User: How does a binder cover a surface where aromatic and aliphatic side chains sit among acidic groups and exposed backbone, without burying polar atoms unpartnered? That is the problem at this site on a DUF6876 domain-containing protein.

The target is: MQENIKQELEENLPNFHGTENYYRHSIGNFIYTDGVKYLAEKAQCYWLLDVVGSYQYLEEVKKVPFQLWELITEKDQTAVVTMKEDSDMPDIIKQKLPYTDFPLEKIRLYLVDNVLMLTSEY

The starting 88-residue minibinder is: DKEKREEIKKFFKYMIYMLKKYLKRPKKKYEEEIKEVEKEGKEGKMSEEEAEKIIEEIKRKFERRMVNIEKIYFDNYFQFLRGMLKNQ

Computed backbone of the complex, before any changes:
Amino acid sequence: MQENIKQELEENLPNFHGTENYYRHSIGNFIYTDGVKYLAEKAQCYWLLDVVGSYQYLEEVKKVPFQLWELITEKDQTAVVTMKEDSDMPDIIKQKLPYTDFPLEKIRLYLVDNVLMLTSEY
Amino acid sequence: DKEKREEIKKFFKYMIYMLKKYLKRPKKKYEEEIKEVEKEGKEGKMSEEEAEKIIEEIKRKFERRMVNIEKIYFDNYFQFLRGMLKNQ
Repeated sequence: MQENIKQELEENLPNFHGTENYYRHSIGNFIYTDGVKYLAEKAQCYWLLDVVGSYQYLEEVKKVPFQLWELITEKDQTAVVTMKEDSDMPDIIKQKLPYTDFPLEKIRLYLVDNVLMLTSEY
Repeated sequence: DKEKREEIKKFFKYMIYMLKKYLKRPKKKYEEEIKEVEKEGKEGKMSEEEAEKIIEEIKRKFERRMVNIEKIYFDNYFQFLRGMLKNQ
């Protein structure tokens, strides 16, 4: 069951190159793409969008024009959510999660010009 | 002030709504998983000791999920409050 969802995500996520629709997320007042909507529904991870949104109320986060968000999971089902300005920059946000059943080892999202998107959609 | 209090109330109501939503579906699935393992134990498809170990693991996973969801949404509320109070 979990392995089927992981395989489906791995096969389909790279196919999102742009978006036809935009969707509004009330927490943090950002919009997101078809690819992010697909991810949130398939992986049951709207909570991740809520985490990203909750940080947008902090000036030190909101003012960052290109936000690289990652969810990294561990074998013991713990995880970390991070945000940085670029892949080789230090974490601005690092939030430890005591548990996740997120089906992938890692997912990366960009929040750019108030649009949350998959890396394939950038 | 009054506008900030209304936004705080709205966010808090949203948090409670999301907590209830994220707890309801996993609880139903959790109960179904336990019932299935109990059934297999009674049918002899596994020993009762094996069934008990599996059920205990299901219970531990559910507890971890509950703790995580609570932490996420309380942390979300804290970030929101910090932003609202500090930016004004």

Expert: It needs to combine close packing with well-placed hydrogen bonds. All structures and outcomes here are computed, not measured. Each design makes swaps in the binder and is compared with the reference, the best design so far.

User: What happens with R64→Y, Y73→H, D75→Q and Q79→M? R64 hydrogen-bonds to the target backbone at D76 and P98, Y73 to target D50, and Q79 to target Y55, while D75 grazes target Q95.

Expert: Predicted binding is greatly reduced, and no reliable pose emerges. Lost hydrogen bonds may contribute, but no single swap can be blamed.

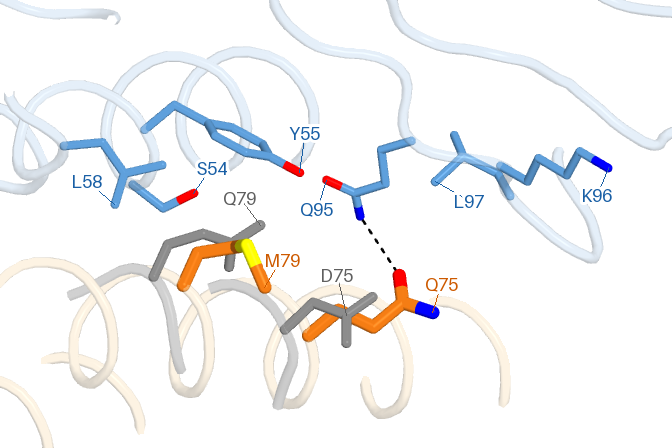
Q79→M and D75→Q near target S54, Y55 and Q95, with old side chains gray, new ones orange and target residues blue. Dashes in these pictures mark polar contacts in a single prediction; the text counts only contacts that most of the models share.

User: How about R65→Y, I72→Y, Y73→T and G83→F? R65 forms a salt bridge with target D101, I72 and Y73 rest against target W47, and G83 skims target Y57 and L58.

Expert: This is a large predicted loss. The binder's placement is uncertain, though removing a charge pair while reshaping the packing around target W47 could explain the result.

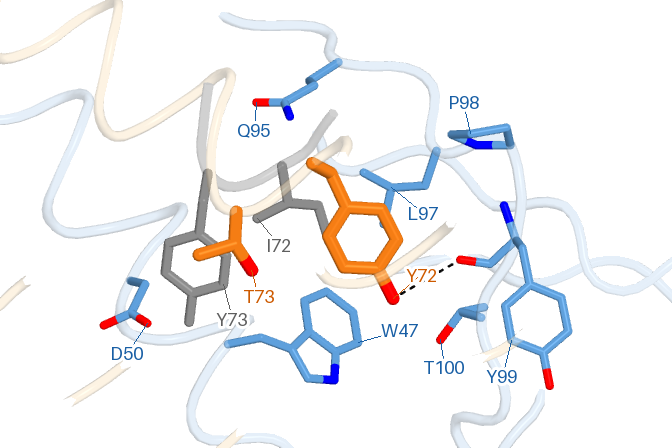
I72→Y and Y73→T near target W47, D50 and L97.

User: And M18→K, R64→M, F80→I and R82→E? In that order, the old residues brush target D50 and lie against target Y99, Y57 and L58.

Expert: The calculation strongly disfavors this design. Without a trustworthy complex, the contacts cannot show which swap is responsible.

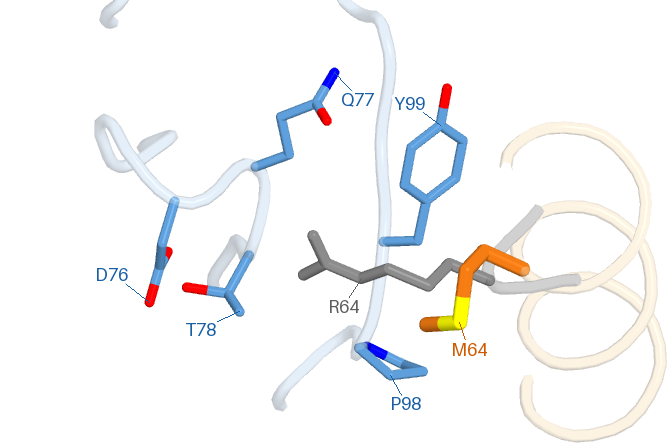
R64→M near target D76, P98 and Y99.

User: What about F11→I, N76→R and N87→R? F11 touches target I27, N76 hydrogen-bonds to target S54, and N87 to the backbone of target Y57.

Expert: It is predicted to bind far more weakly, with no settled pose. One possibility is that arginine is too bulky for position 76, which faces a target helix.

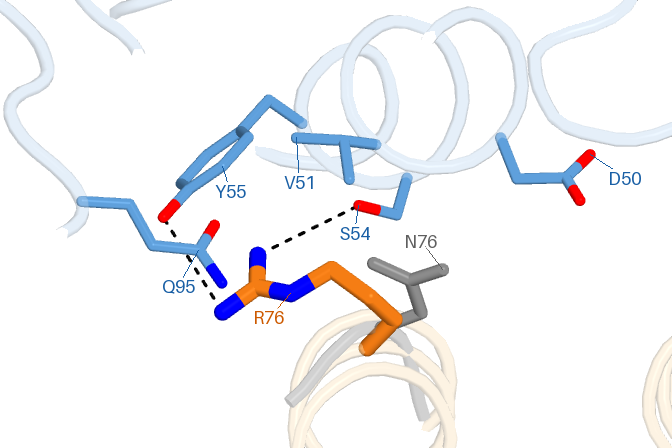
N76→R near target D50, V51 and S54.

User: What does Q79→Y do alone? The glutamine contacts target S54 and hydrogen-bonds to target Y55.

Expert: It is predicted to diminish binding. The tyrosine still meets target Y55, but loses the hydrogen bond and the contact with S54. A smaller polar side chain probably fits better here.

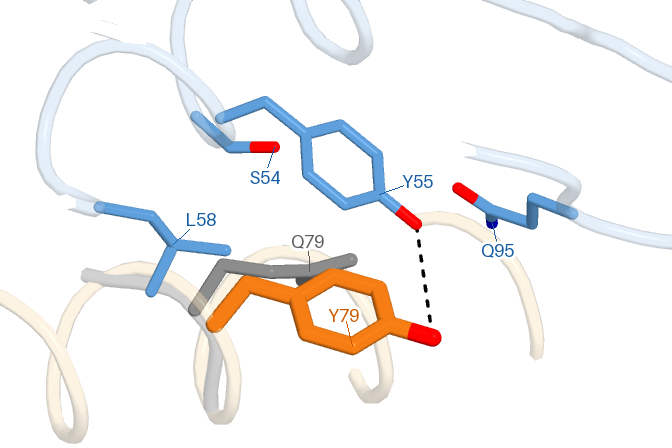
Q79→Y near target S54, Y55 and L58.

User: And Y73→R alone? That tyrosine, on the second helix, lies against target W47 and hydrogen-bonds to target D50.

Expert: The predicted loss is large, and no dependable pose remains. Arginine could in principle pair with aspartate, so the site likely wants tyrosine's particular combination of a rigid ring and a well-placed hydroxyl.

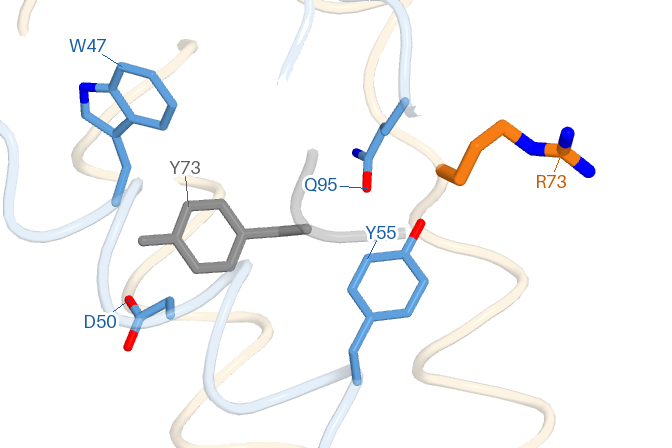
Y73→R, laid onto the earlier design's pose, near target W47 and D50.

User: What follows from Y22→I, R64→L and R65→E? Y22 hydrogen-bonds to the target backbone at Y46 and W47, both arginines touch target Y99, and R65 pairs with target D101.

Expert: Predicted binding is sharply reduced, so the start remains the reference. The complex is unresolved, but glutamate at 65 would plausibly repel target D101. The other swaps' effects cannot be separated.

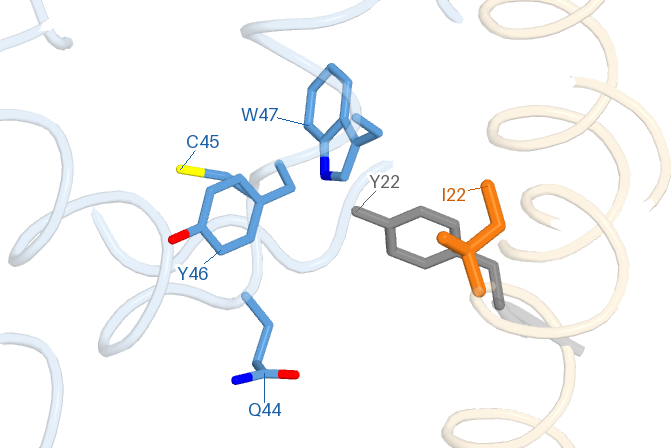
Y22→I, laid onto the earlier design's pose, near target Y46 and W47.

User: What about N76→A, replacing the asparagine that hydrogen-bonds to target S54?

Expert: This design is predicted to bind more tightly and becomes the reference. Alanine only grazes S54, so added contacts do not explain the gain. Perhaps the amide crowds the interface, or its hydrogen bond fails to repay the cost of shedding water.

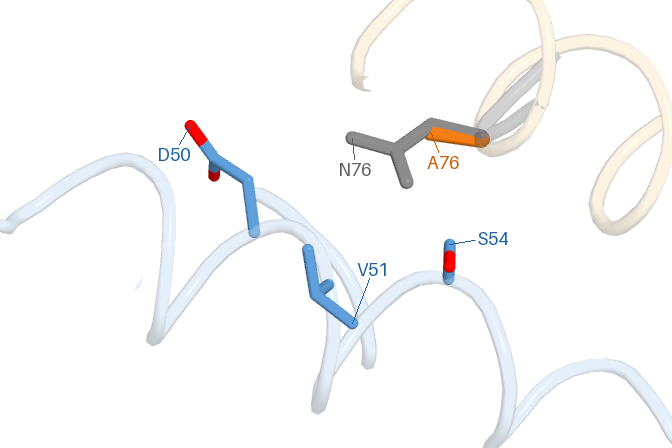
N76→A near target D50, V51 and S54.

User: With A76 in place, how do R64→M, Q79→N and M84→L fare? R64 hydrogen-bonds to the target backbone and Q79 to target Y55, while M84 has no stable partner.

Expert: Predicted binding is improved, and all three carry forward. M64 lies against target P98 and Y99, N79 hydrogen-bonds to target S54 while touching Y55, and L84 makes no lasting contact. Methionine may suit those rings, and the shorter amide may suit the serine, but neither swap is isolated.

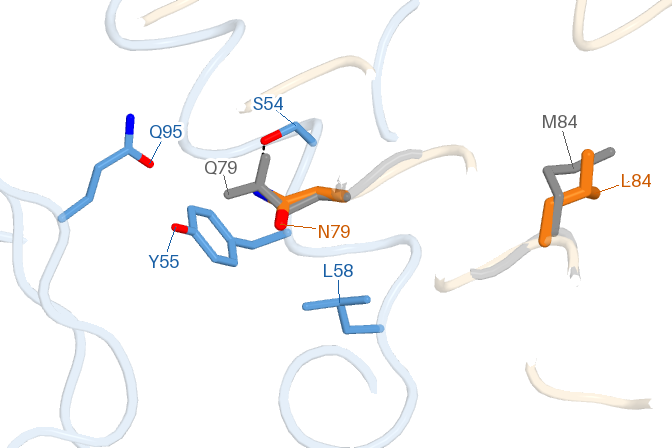
Q79→N and M84→L with target S54, Y55 and L58.

User: What of Y22→F, N68→R and R82→Y? Y22 hydrogen-bonds to the target backbone at Y46 and W47, N68 does so at Y99, and R82 touches target L58.

Expert: These are strongly disfavored by the calculation, which finds no convincing pose. Phenylalanine lacks the hydroxyl and arginine is much longer than asparagine, so disturbed bonds to the backbone are a possible cause.

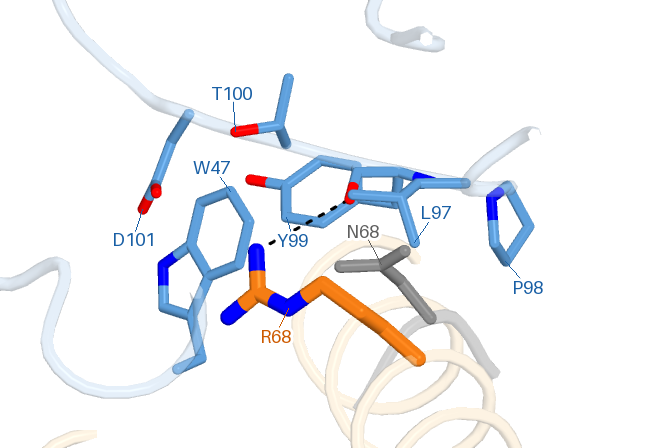
N68→R near target W47, P98 and Y99.

User: And R82→Y with R25→N and K29→H? Only R82 has a consistent partner, target L58.

Expert: The result is a predicted loss. Y82 still touches L58, and N25 and H29 form no stable contacts, so the interface offers no clear explanation. Each swap removes positive charge, which might matter against an acidic target.

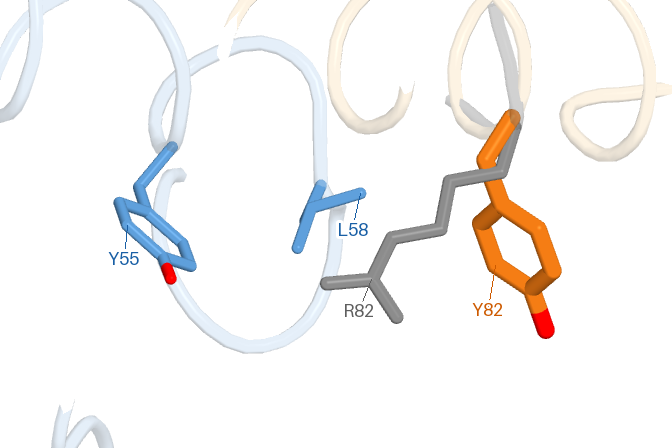
R82→Y near target Y55 and L58.

User: How about R60→N, V67→M and N68→F? R60 and V67 lightly touch target Q77 and P98 respectively, and N68 hydrogen-bonds to the backbone of target Y99.

Expert: It is predicted to bind more weakly. F68 reaches target W47, Y99 and T100 but cannot make that hydrogen bond, and N60 and M67 lose touch with the target. Binder R65 shifts its packing from target Y99 to D101, and binder K71 loses its bond to the backbone of target K96. The new ring probably fails to compensate for the lost polar contacts.

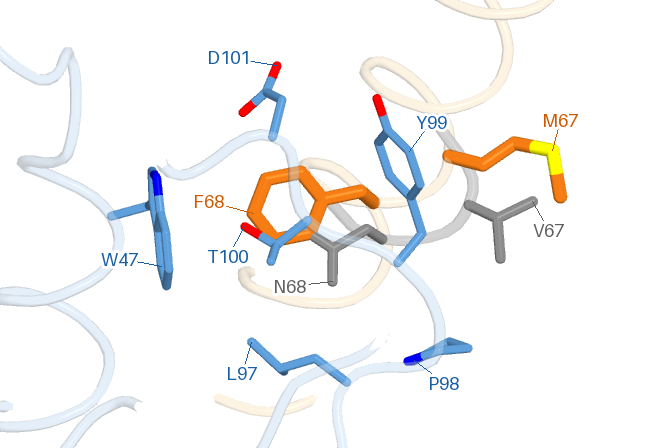
N68→F and V67→M near target W47, P98 and Y99.

User: What does F80→I do alone? The phenylalanine rests against target Y57.

Expert: Predicted binding is essentially unchanged, so the reference keeps F80. I80 touches target S54 and Y57, and binder F11 and L84 now reach Y57 too. That shared packing may make up for the missing ring.

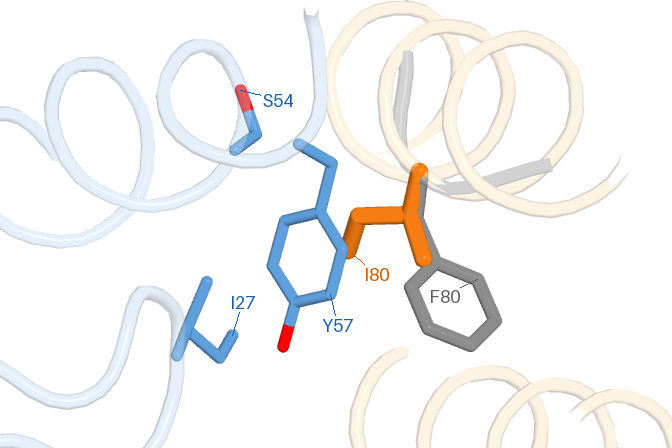
F80→I near target I27, S54 and Y57.

User: What happens with F11→W, M18→Y, I72→S and K86→V? F11 touches target I27, M18 grazes target D50, I72 nestles against target W47 and L97, and K86 has no regular partner.

Expert: This is a large predicted loss, with no credible pose. Serine may leave the hydrophobic patch uncovered, or the larger rings may crowd the interface.

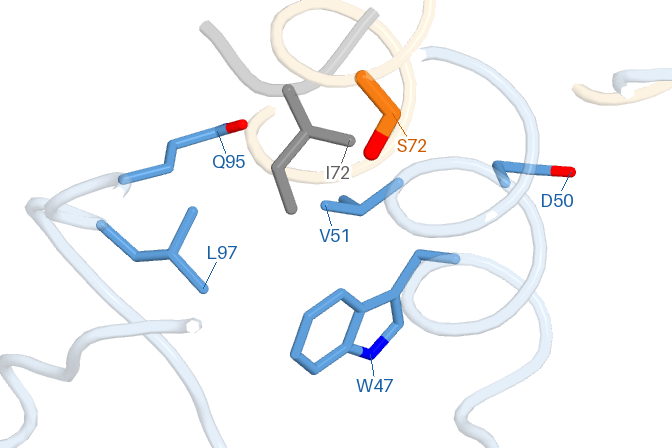
I72→S near target W47, V51 and L97.

User: What if F80→I comes with R5→E, R25→K and I58→A? Only F80, beside target Y57, makes a persistent contact.

Expert: Together they are predicted to boost binding, and all four carry forward into a new reference. I80 again meets target S54 and Y57. Binder E7 now hydrogen-bonds to Y57, binder L84 leans on it, and binder R65 adds packing against target D101. Since F80→I alone is predicted to be neutral, the other swaps may act indirectly, perhaps by adjusting how the helices sit.

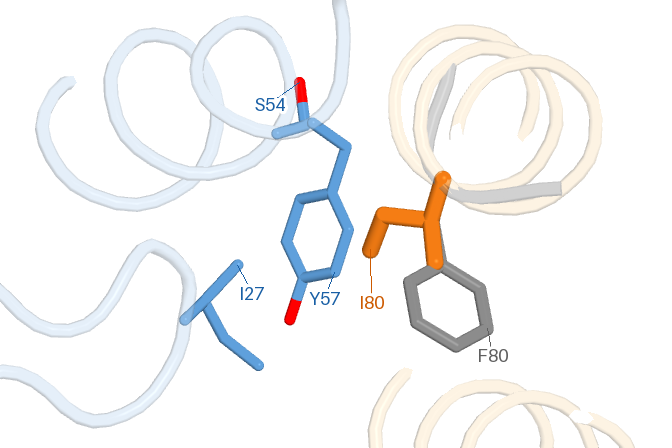
F80→I with target I27, S54 and Y57.

User: And E7→M, Y22→I and R65→K? On the first helix, E7 hydrogen-bonds to target Y57, and Y22 to the target backbone at Y46 and W47. On the second, R65 pairs with target D101.

Expert: Predicted binding is about the same, and the swaps are not kept. M7 loses its contact and I22 only brushes target W47, while K65 preserves the salt bridge. The hydrogen bonds from positions 7 and 22 appear dispensable in this combination.

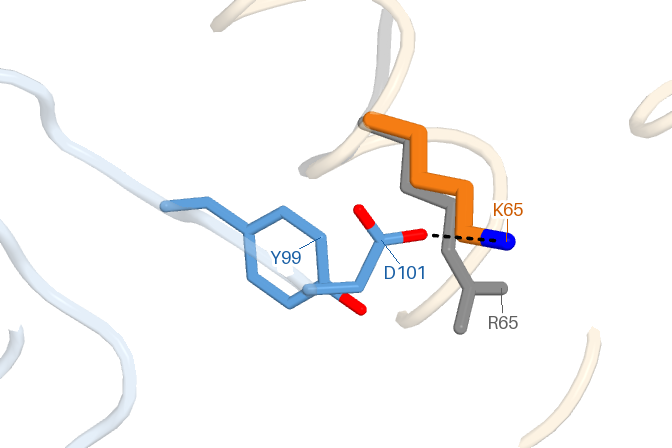
R65→K near target Y99 and D101.

User: Which design is best overall, and what does this target want?

Expert: The best carries R5→E, R25→K, I58→A, R64→M, N76→A, Q79→N, F80→I and M84→L. It has a confidently modelled interface and is predicted to bind far more tightly than the start.

Its sequence is: DKEKEEEIKKFFKYMIYMLKKYLKKPKKKYEEEIKEVEKEGKEGKMSEEEAEKIIEEAKRKFEMRMVNIEKIYFDAYFNILRGLLKNQ

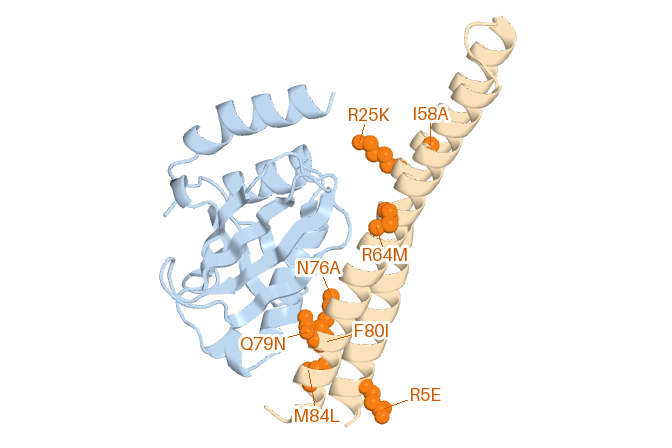
The final complex, with the target pale blue, the binder pale orange and side chains that differ from the start as orange spheres.

The predictions favor an interface carried mainly by the binder's second helix. Single swaps support tyrosine at 73 against target W47 and D50, a small residue at 76, and an amide rather than a ring at 79. Combined swaps suggest, less firmly, a positive charge at 65 for target D101, asparagine at 68 for the target backbone, and a hydrophobic side chain at 72. Nonpolar residues are accommodated at 64, 80 and 84. The predictions disfavor arginine at 73 and tyrosine at 79, and probably also bulk at 68 or 76 and negative charge at 65.